The binder covered a long stretch of a bacterial D-2-hydroxyacid dehydrogenase. Its second and third helices lay against a largely nonpolar patch with a charged rim near the target's N-terminus, and its C-terminal tail reached across to a group of glycine-rich loops. The starting design was a 72-residue minibinder.

Target sequence: MQPPRVVLHPLHPHGVDKALMAMPGINLECPEDNEGVASALRDGAEVLVTFTWRDEFLTPSLRWVAGTGAGAEQYPHELFEKCGVTLTTAVGVHSITVAEHAFALVLAMTRRIGEAVRHMAEPTWVPMLADEISGKKMAIVGLGRIGEEIARRALAWDIEVAGVKRRPENYTGCLENVHGPAELQDLCAWADILVIAAPANEDGSPLVGAKELELLGAGWLVNVGRGTLVDGDALCSAVIEGELRGAGLDVTTPEPLPADSPLWSSPKVVLTAHYAGASPYYGERWGKIFSHNLKAFREGGPWENRLVPKD

Starting binder sequence: GELEEIKEAYKLYQQVRAGQATGIDLELLFKKLGQFSDLAVKIKKDSKNQGYKEMIDWMFDQIVYADYPLEF

Modelled complex:
């Protein structure tokens, strides 16, 4: 059996090319433009590694499109299914990175690191009393791969954890206390730390507004989900006028956060510019998924992150 | 494809990397290059300016880093 011919699109994340070049059992081609990609596929290449899609990439020999990003809206799913083209994605490559970032935000707030960094700029030597996360109660909104990695780490730190999932009956991870969206307010009242790791609502509506922030009280909010999930005005009020002890935000609404927002200067806020998913290990982790799927491609399953065909 | 658009994007990119950009400048940079697959591929192939290639690679990484999947 000859090694499969694998074509790497010239537009890809750092490290994907290195992972493929180091991978045994493939015949790798790296064309410099779209015509080169299309030509290799017309010439019989079986696998395309690409973030972008063009209709001329669909050829009789194409069997597998390995996406380099987690999103897949750009690919023609129905056409792939009709033509017998497998589609896989990079879902999961961010999970460790975002979970570490969520904990960086939590710890920066509870240990008052953000305030300490402000004192460095003065400079002022300020002894402070800080809080601990051990024994605290954390509610995690959204229990996908990222929320699950946050949950596992929280349990290891002696945090009492509850989660919110749209269909809690389908949950199979490490938590025993998983609830539906109707219990969100109860969990806000229960929690010391509220972590948002859920996708945006289709209508752009928040999950966390003034009522939820009031129920959280003198707790901490972390948002590594999407900015629209927290009502921006309610958040500013809670931080400036309310009891909220801190907000750790990698995402905001809008993005970028306007320069006149009071969040920029608040000692209760740790703000990072939507980089929770950034990692030098992206390509390496993508490569592990690809290597697993290469075995599935050659030997007939199982696949990881297969979006087409479903099941 | 226009050389003038590439030069404008690169100037903004340099400001972003130097920590000198505003939120408006960042939004403009991503909009100029946010629908960039054909243009980006052409720049990476044809340009002798290594800085342009680095800009494209950096911008693409930011897109994939930010697009992490979430479930509710």
């Amino acid at each position: 059996m000859q090694p499969p011919r694998v074509v790497l699109h010239p537009l890809h994340p750092h490290g994907v090319d290195k992972a493929l070049m180091a991978m045994p059992g493939i015949n790798l081609e790296c064309p410099e433009d779209n015509e080169g990609v299309a030509s290799a596929l017309r010439d019989g290449a079986e696998v395309l590694v690409t973030f972008t899609w063009r209709d001329e990439f669909l050829t009789p020999s194409l069997r597998w499109v390995a996406g380099t990003g987690a999103g897949a809206e750009q690919y023609p799913h129905e056409l792939f299914e009709k033509c017998g083209v497998t589609l896989t994605t990079a879902v999961g490559v961010h999970s460790i990175t975002v979970a570490e970032h969520a904990f960086a935000l939590v710890l920066a707030m509870t240990r008052r690191i953000g305030e300490a960094v402000r004192h460095m700029a003065e400079p002022t030597w300020v002894p402070m009393l800080a809080d601990e996360i051990s024994g605290k109660k954390m509610a995690i909104v959204g229990l996908g791969r990222i929320g699950e990695e946050i949950a596992r780490r929280a349990l290891a730190w002696d945090i009492e954890v509850a989660g919110v999932k749209r269909r809690p009956e389908n949950y199979t991870g490490c938590l025993e206390n998983v609830h539906g969206p109707a219990e969100l307010q109860d969990l806000c009242a229960w929690a010391d730390i509220l972590v948002i790791a859920a996708p945006a609502n289709e209508d752009g509506s928040p999950l966390v507004g003034a009522k939820e922030l009031e129920l959280l009280g003198a707790g901490w909010l972390v948002n590594v989900g999407r900015g629209t999930l927290v009502d921006g005005d309610a958040l500013c009020s809670a931080v400036i006028e309310g009891e909220l002890r801190g907000a750790g935000l990698d995402v905001t609404t809008p993005e970028p956060l306007p320069a006149d927002s009071p969040l920029w200067s608040s000692p209760k806020v740790v703000l990072t510019a939507h980089y929770a998913g950034a990692s030098p290990y992206y390509g390496e982790r993508w490569g592990k998924i690809f290597s697993h799927n290469l075995k599935a491609f050659r030997e007939g399953g199982p696949w990881e992150n297969r979006l087409v065909p479903k099941d | 494809g226009e050389l003038e658009e590439i030069k404008e994007a690169y100037k903004l990119y340099q400001q972003v990397r130097a920590g000198q950009a505003t939120g408006i400048d960042l939004e403009l940079l991503f909009k100029k290059l946010g629908q960039f697959s054909d243009l980006a591929v052409k720049i990476k192939k044809d340009s002798k300016n290594q800085g342009y290639k680095e800009m494209i690679d950096w911008m693409f990484d930011q897109i994939v880093y930010a697009d992490y999947p979430l479930e509710f």

All structures and binding effects described here were predicted by computation, and none was measured. Every mutation was made in the binder, and each mutant was compared with the working design, meaning the best one up to that point.

## Mutant 1: Y65D/F72Q

Tyr65, in helix 3, lay against the target's Gly277, Ala278 and Tyr282 and hydrogen-bonded to the Ser279 backbone. The terminal Phe72 sat among target residues including Val141, Val164, Pro199 and Leu207, with a backbone hydrogen bond to Arg166. When Y65D/F72Q was modeled, the complex was greatly destabilized.

Asp65 retained only Gly277 and Ala278, and Gln72 only touched Arg166 and Pro199. Lost aromatic packing was a likely cause, though the two mutations could not be separated.

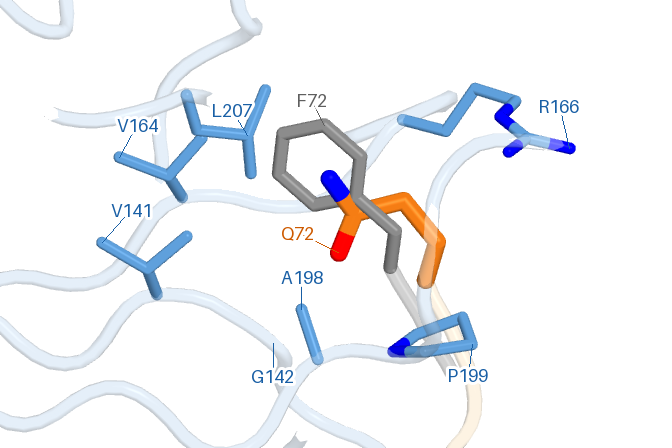
F72Q, with the old side chain gray, the new one orange, and target residues including Val141, Val164, Arg166 and Pro199 blue. Dashes in these pictures mark polar contacts in a single prediction; the text follows the consensus of the predictions, so the two can differ.

## Mutant 2: P69N

Pro69, in the tail, touched the target's Ala70 and Val91. The P69N mutation was predicted to spare affinity, and it was not adopted.

Asn69 still met Val91 but left Ala70, and the binder's Ala66 lost its hydrogen bond to target His274. The proline ring appeared to be dispensable.

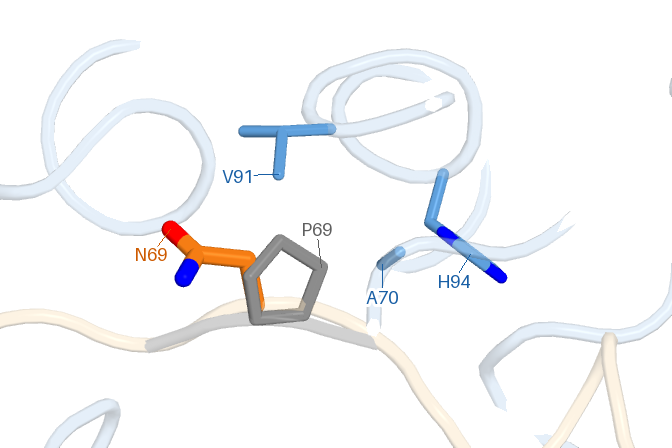
P69N beside the target's Ala70, Val91 and His94.

## Mutant 3: A66M

Ala66, at the end of helix 3, touched target His274 and hydrogen-bonded to it through the backbone. When A66M was introduced, predicted binding improved, and this mutant became the working design.

Met66 stayed against His274 without that bond. In helix 1, Arg17 and Gln20 gained hydrogen bonds to the target's Arg226 and Glu255, respectively, so the benefit may have been partly indirect.

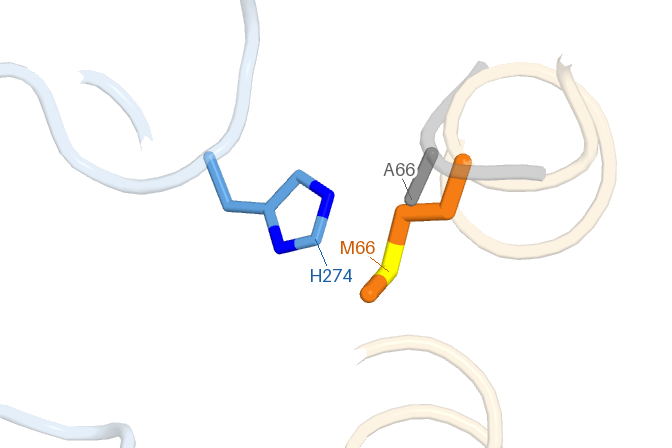
A66M beside the target's His274.

## Mutant 4: V64A

Val64, in helix 3, nestled against the target's Pro13, Phe51 and Tyr282, and its backbone hydrogen-bonded to His94. Modeling V64A gave a less stable complex.

Ala64 kept the hydrogen bond but no longer reached Phe51. Removing valine's methyl groups probably left this hydrophobic site underfilled.

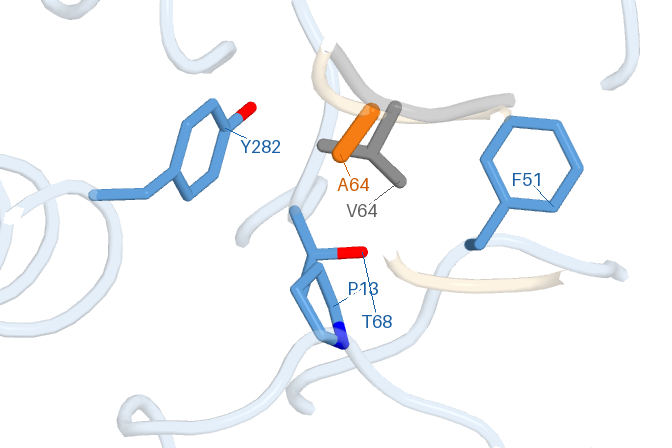
V64A among the target's Pro13, Phe51, Thr68 and Tyr282.

## Mutant 5: L70P/E71A

In the tail, Leu70 contacted target residues Ala197 to Pro199, Gly225 and Arg226. Glu71 touched the target's Gly144, shared a backbone hydrogen bond with Leu143 and formed a salt bridge with Lys165. The L70P/E71A pair compromised predicted affinity.

The binder shifted, bringing Pro70 to the target's Phe51 and Gln74 and leaving Ala71 without a lasting partner. Proline's constrained backbone, the missing charge or both may have dislodged the tail.

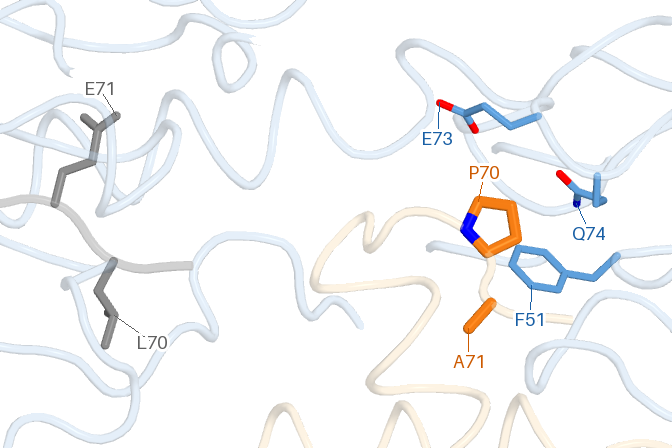
L70P/E71A near the target's Phe51, Glu73 and Gln74, with the old binder superimposed on the new pose.

## Mutant 6: L26K/F72N

Leu26, in helix 2, had no persistent target contact, while Phe72 occupied its mostly nonpolar pocket. With L26K/F72N in the working design, computed binding improved greatly, and both mutations were carried forward.

Lys26 formed a salt bridge with target Glu73. Asn72 gave up most of the pocket but kept the backbone hydrogen bond to target Arg166, which Gln72 had lost in mutant 1. The new charge pair plausibly helped, although neither mutation was tested alone. An aromatic ring at position 72 was evidently not essential.

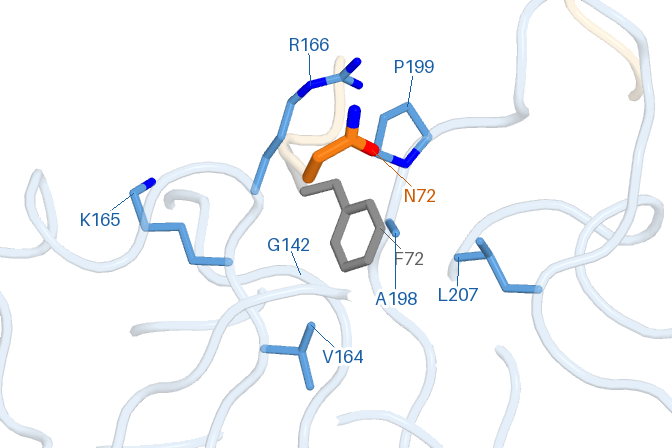
F72N among target residues including Val164, Arg166, Pro199 and Leu207.

## Mutant 7: M66A/N72Q

Met66 touched target His274 and by now made a backbone hydrogen bond to Arg226, while Asn72 lay at the target's Arg166 and Pro199. When M66A/N72Q was modeled, the complex was essentially unaffected, so the working design stood.

Ala66 still touched His274. Gln72 moved to target Val91 and formed a backbone hydrogen bond with Arg145. This alternative anchorage may have offset the loss of methionine.

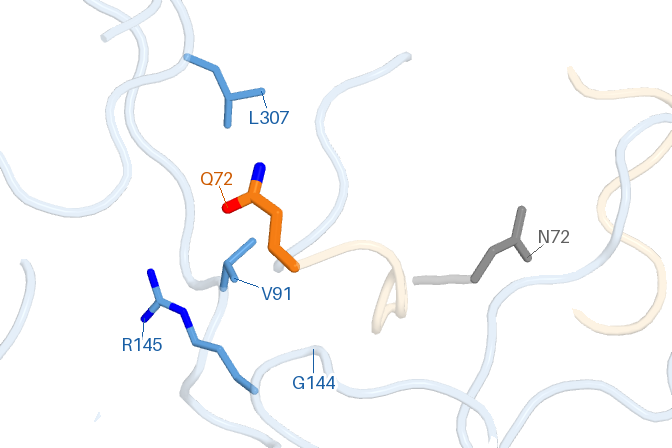
N72Q near the target's Val91, Gly144, Arg145 and Leu307, with the old binder superimposed on the new pose.

## Mutant 8: K26R

Lys26 lay against target Glu73 and paired with its charge. The K26R mutation left predicted affinity about the same, and lysine was retained.

Arg26 preserved the salt bridge, suggesting that positive charge mattered more here than side-chain shape.

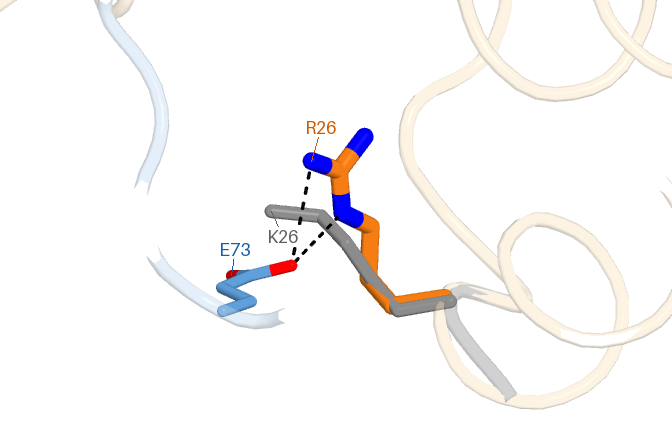
K26R beside the target's Glu73.

## Mutant 9: K45Y/P69E

Lys45, in helix 2, touched the target's Glu32 and formed a salt bridge with Asp33. Pro69 rested on the target's Ala70 and Gly71. When K45Y/P69E was introduced, predicted binding declined sharply.

Tyr45 touched target Pro10 and Glu32 but made no salt bridge, and Glu69 met target Val91. Removing a positive charge from an acidic patch was a plausible cost, though the new glutamate could also have contributed.

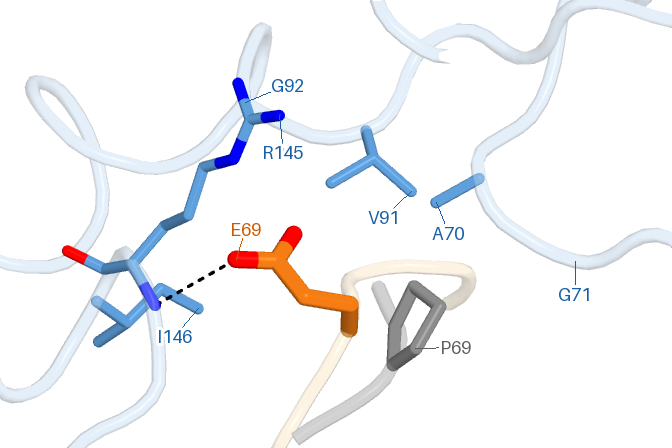
P69E among target residues including Ala70, Gly71, Val91 and Arg145.

## Mutant 10: V64F/E71Q

Val64 sat between the target's Pro13, Phe51 and Tyr282, and Glu71 touched target Gly144. In the model, V64F/E71Q strongly destabilized the complex.

Gln71 kept its contact, and Phe64 additionally reached the target's His12, Thr68 and Gly69. However, the binder's Lys26 lost its salt bridge to target Glu73, which paired with binder Arg17 instead. The bulky ring may have disturbed the overall fit despite touching more of the target, but the lost charge at position 71 remained another candidate.

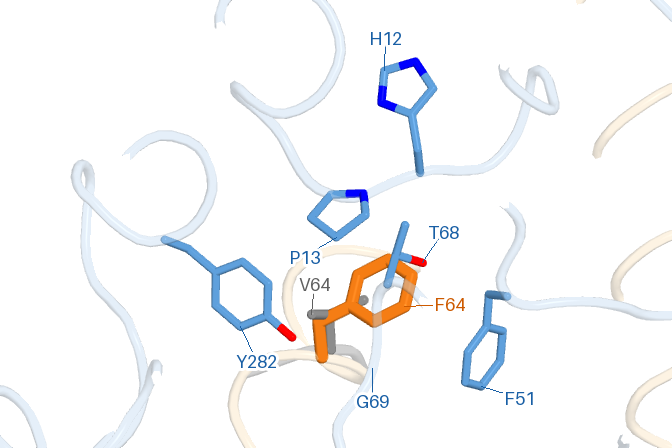
V64F among the target's His12, Pro13, Phe51, Thr68, Gly69 and Tyr282.

## Mutant 11: K45Y/V64I

Lys45 paired with target Asp33, and Val64 filled the site beside target Phe51. The K45Y/V64I pair was predicted to compromise affinity severely.

Ile64 reproduced valine's contacts, whereas Tyr45 again lacked the salt bridge. A second large loss involving K45Y cast suspicion on that mutation, without clearing the slightly larger isoleucine.

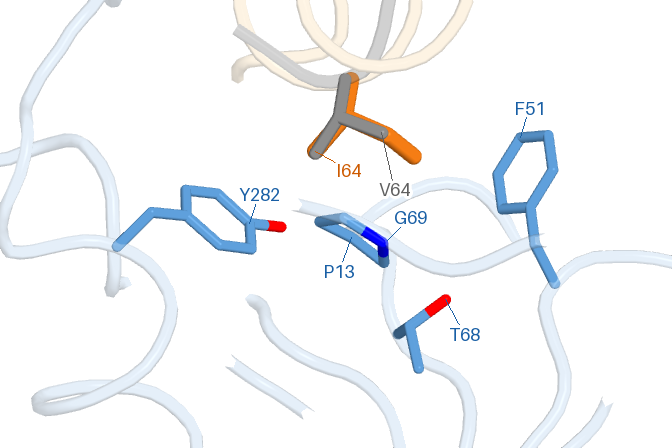
V64I among target residues including Pro13, Phe51 and Tyr282.

## Mutant 12: A21Y/K44I

Ala21, in helix 1, touched target Glu255, and Lys44, in helix 2, hydrogen-bonded to the backbone of target Pro10. Once A21Y/K44I was introduced, computed binding fell steeply.

Neither new residue maintained contact with the target. Isoleucine's side chain could not replace lysine as a hydrogen-bond donor, and tyrosine may have been too large for alanine's place. Either could have accounted for the loss.

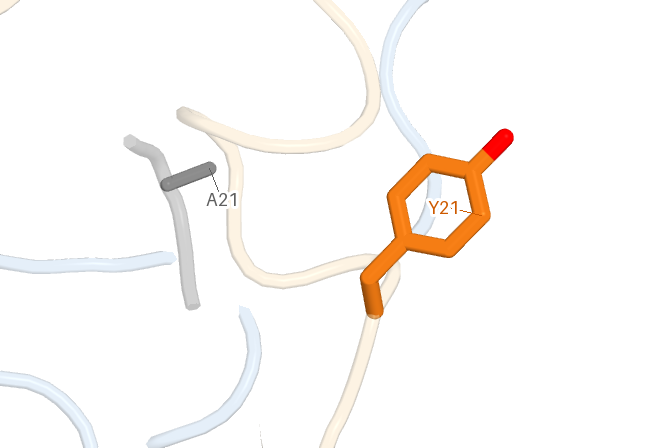
A21Y, with the old binder superimposed on the new pose and no target residue near enough to draw.

## Mutant 13: F36I/V64A

Phe36, in helix 2, only grazed target Leu11, while Val64 contacted the target's Pro13, Phe51 and Tyr282. When F36I/V64A was modeled, the complex was greatly destabilized.

Ile36 made no lasting contact, Ala64 again fell short of Phe51, and the binder's Lys26 lost its salt bridge. The drop exceeded that of V64A alone, perhaps because Phe36 supported the binder's fold, but the working design had also changed in between.

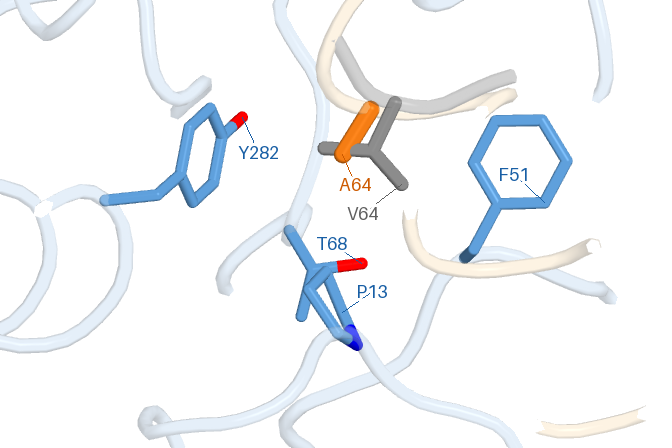
V64A beside the target's Pro13, Phe51, Thr68 and Tyr282.

## Mutant 14: R17V/A21V

In helix 1, Arg17 brushed the target's Ala273 and His274, and Ala21 touched target Glu255. The R17V/A21V pair spared predicted affinity and was not adopted.

Val17 had no steady partner, while Val21 stayed against Glu255. Arginine seemingly contributed little, and position 21 had room for a modestly larger side chain.

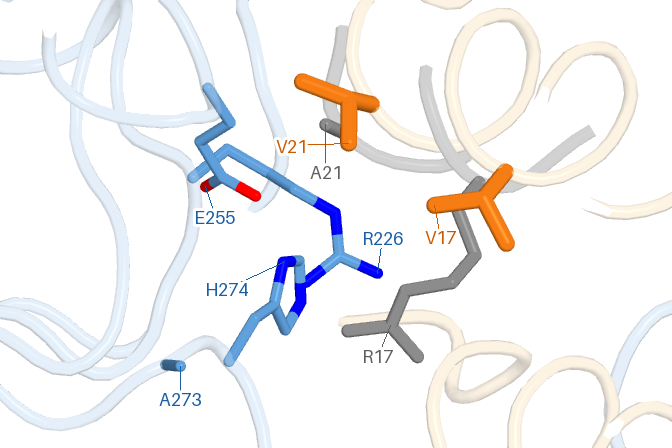
R17V/A21V near the target's Arg226, Glu255, Ala273 and His274.

## The final design and what the target favored

The best design overall was mutant 6, which carried L26K/A66M/F72N and was predicted to bind far better than the starting design.

Final binder sequence: GELEEIKEAYKLYQQVRAGQATGIDKELLFKKLGQFSDLAVKIKKDSKNQGYKEMIDWMFDQIVYMDYPLEN

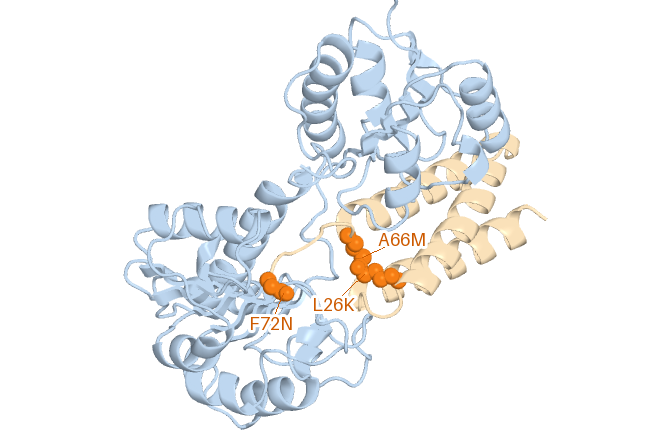
The whole final complex, with the target pale blue, the binder pale orange and the side chains that differ from the start as orange spheres.

The predictions favored a hydrophobic center, with the binder's Phe60, Val64 and Tyr65 covering the target surface around Pro13, Phe51 and Tyr282. Valine suited position 64: alanine weakened predicted binding, and larger residues fared poorly, though only in double mutants. Methionine at 66 helped when introduced alone. In the tail, Tyr68, which was never varied, and Leu70 supplied broad packing, while position 72 could be polar in designs that kept a backbone hydrogen bond there.

Around that center, the favored designs offered complementary polar groups: lysine or arginine at 26 for target Glu73, lysine at 45 for target Asp33, a donor at 44 for the target's Pro10 backbone, and the unvaried Asp38 for target Arg54. With the caution due to paired mutations, the predictions argued against aspartate at 65, proline at 70, a bulky ring at 21, and removal of the lysines at 44 and 45.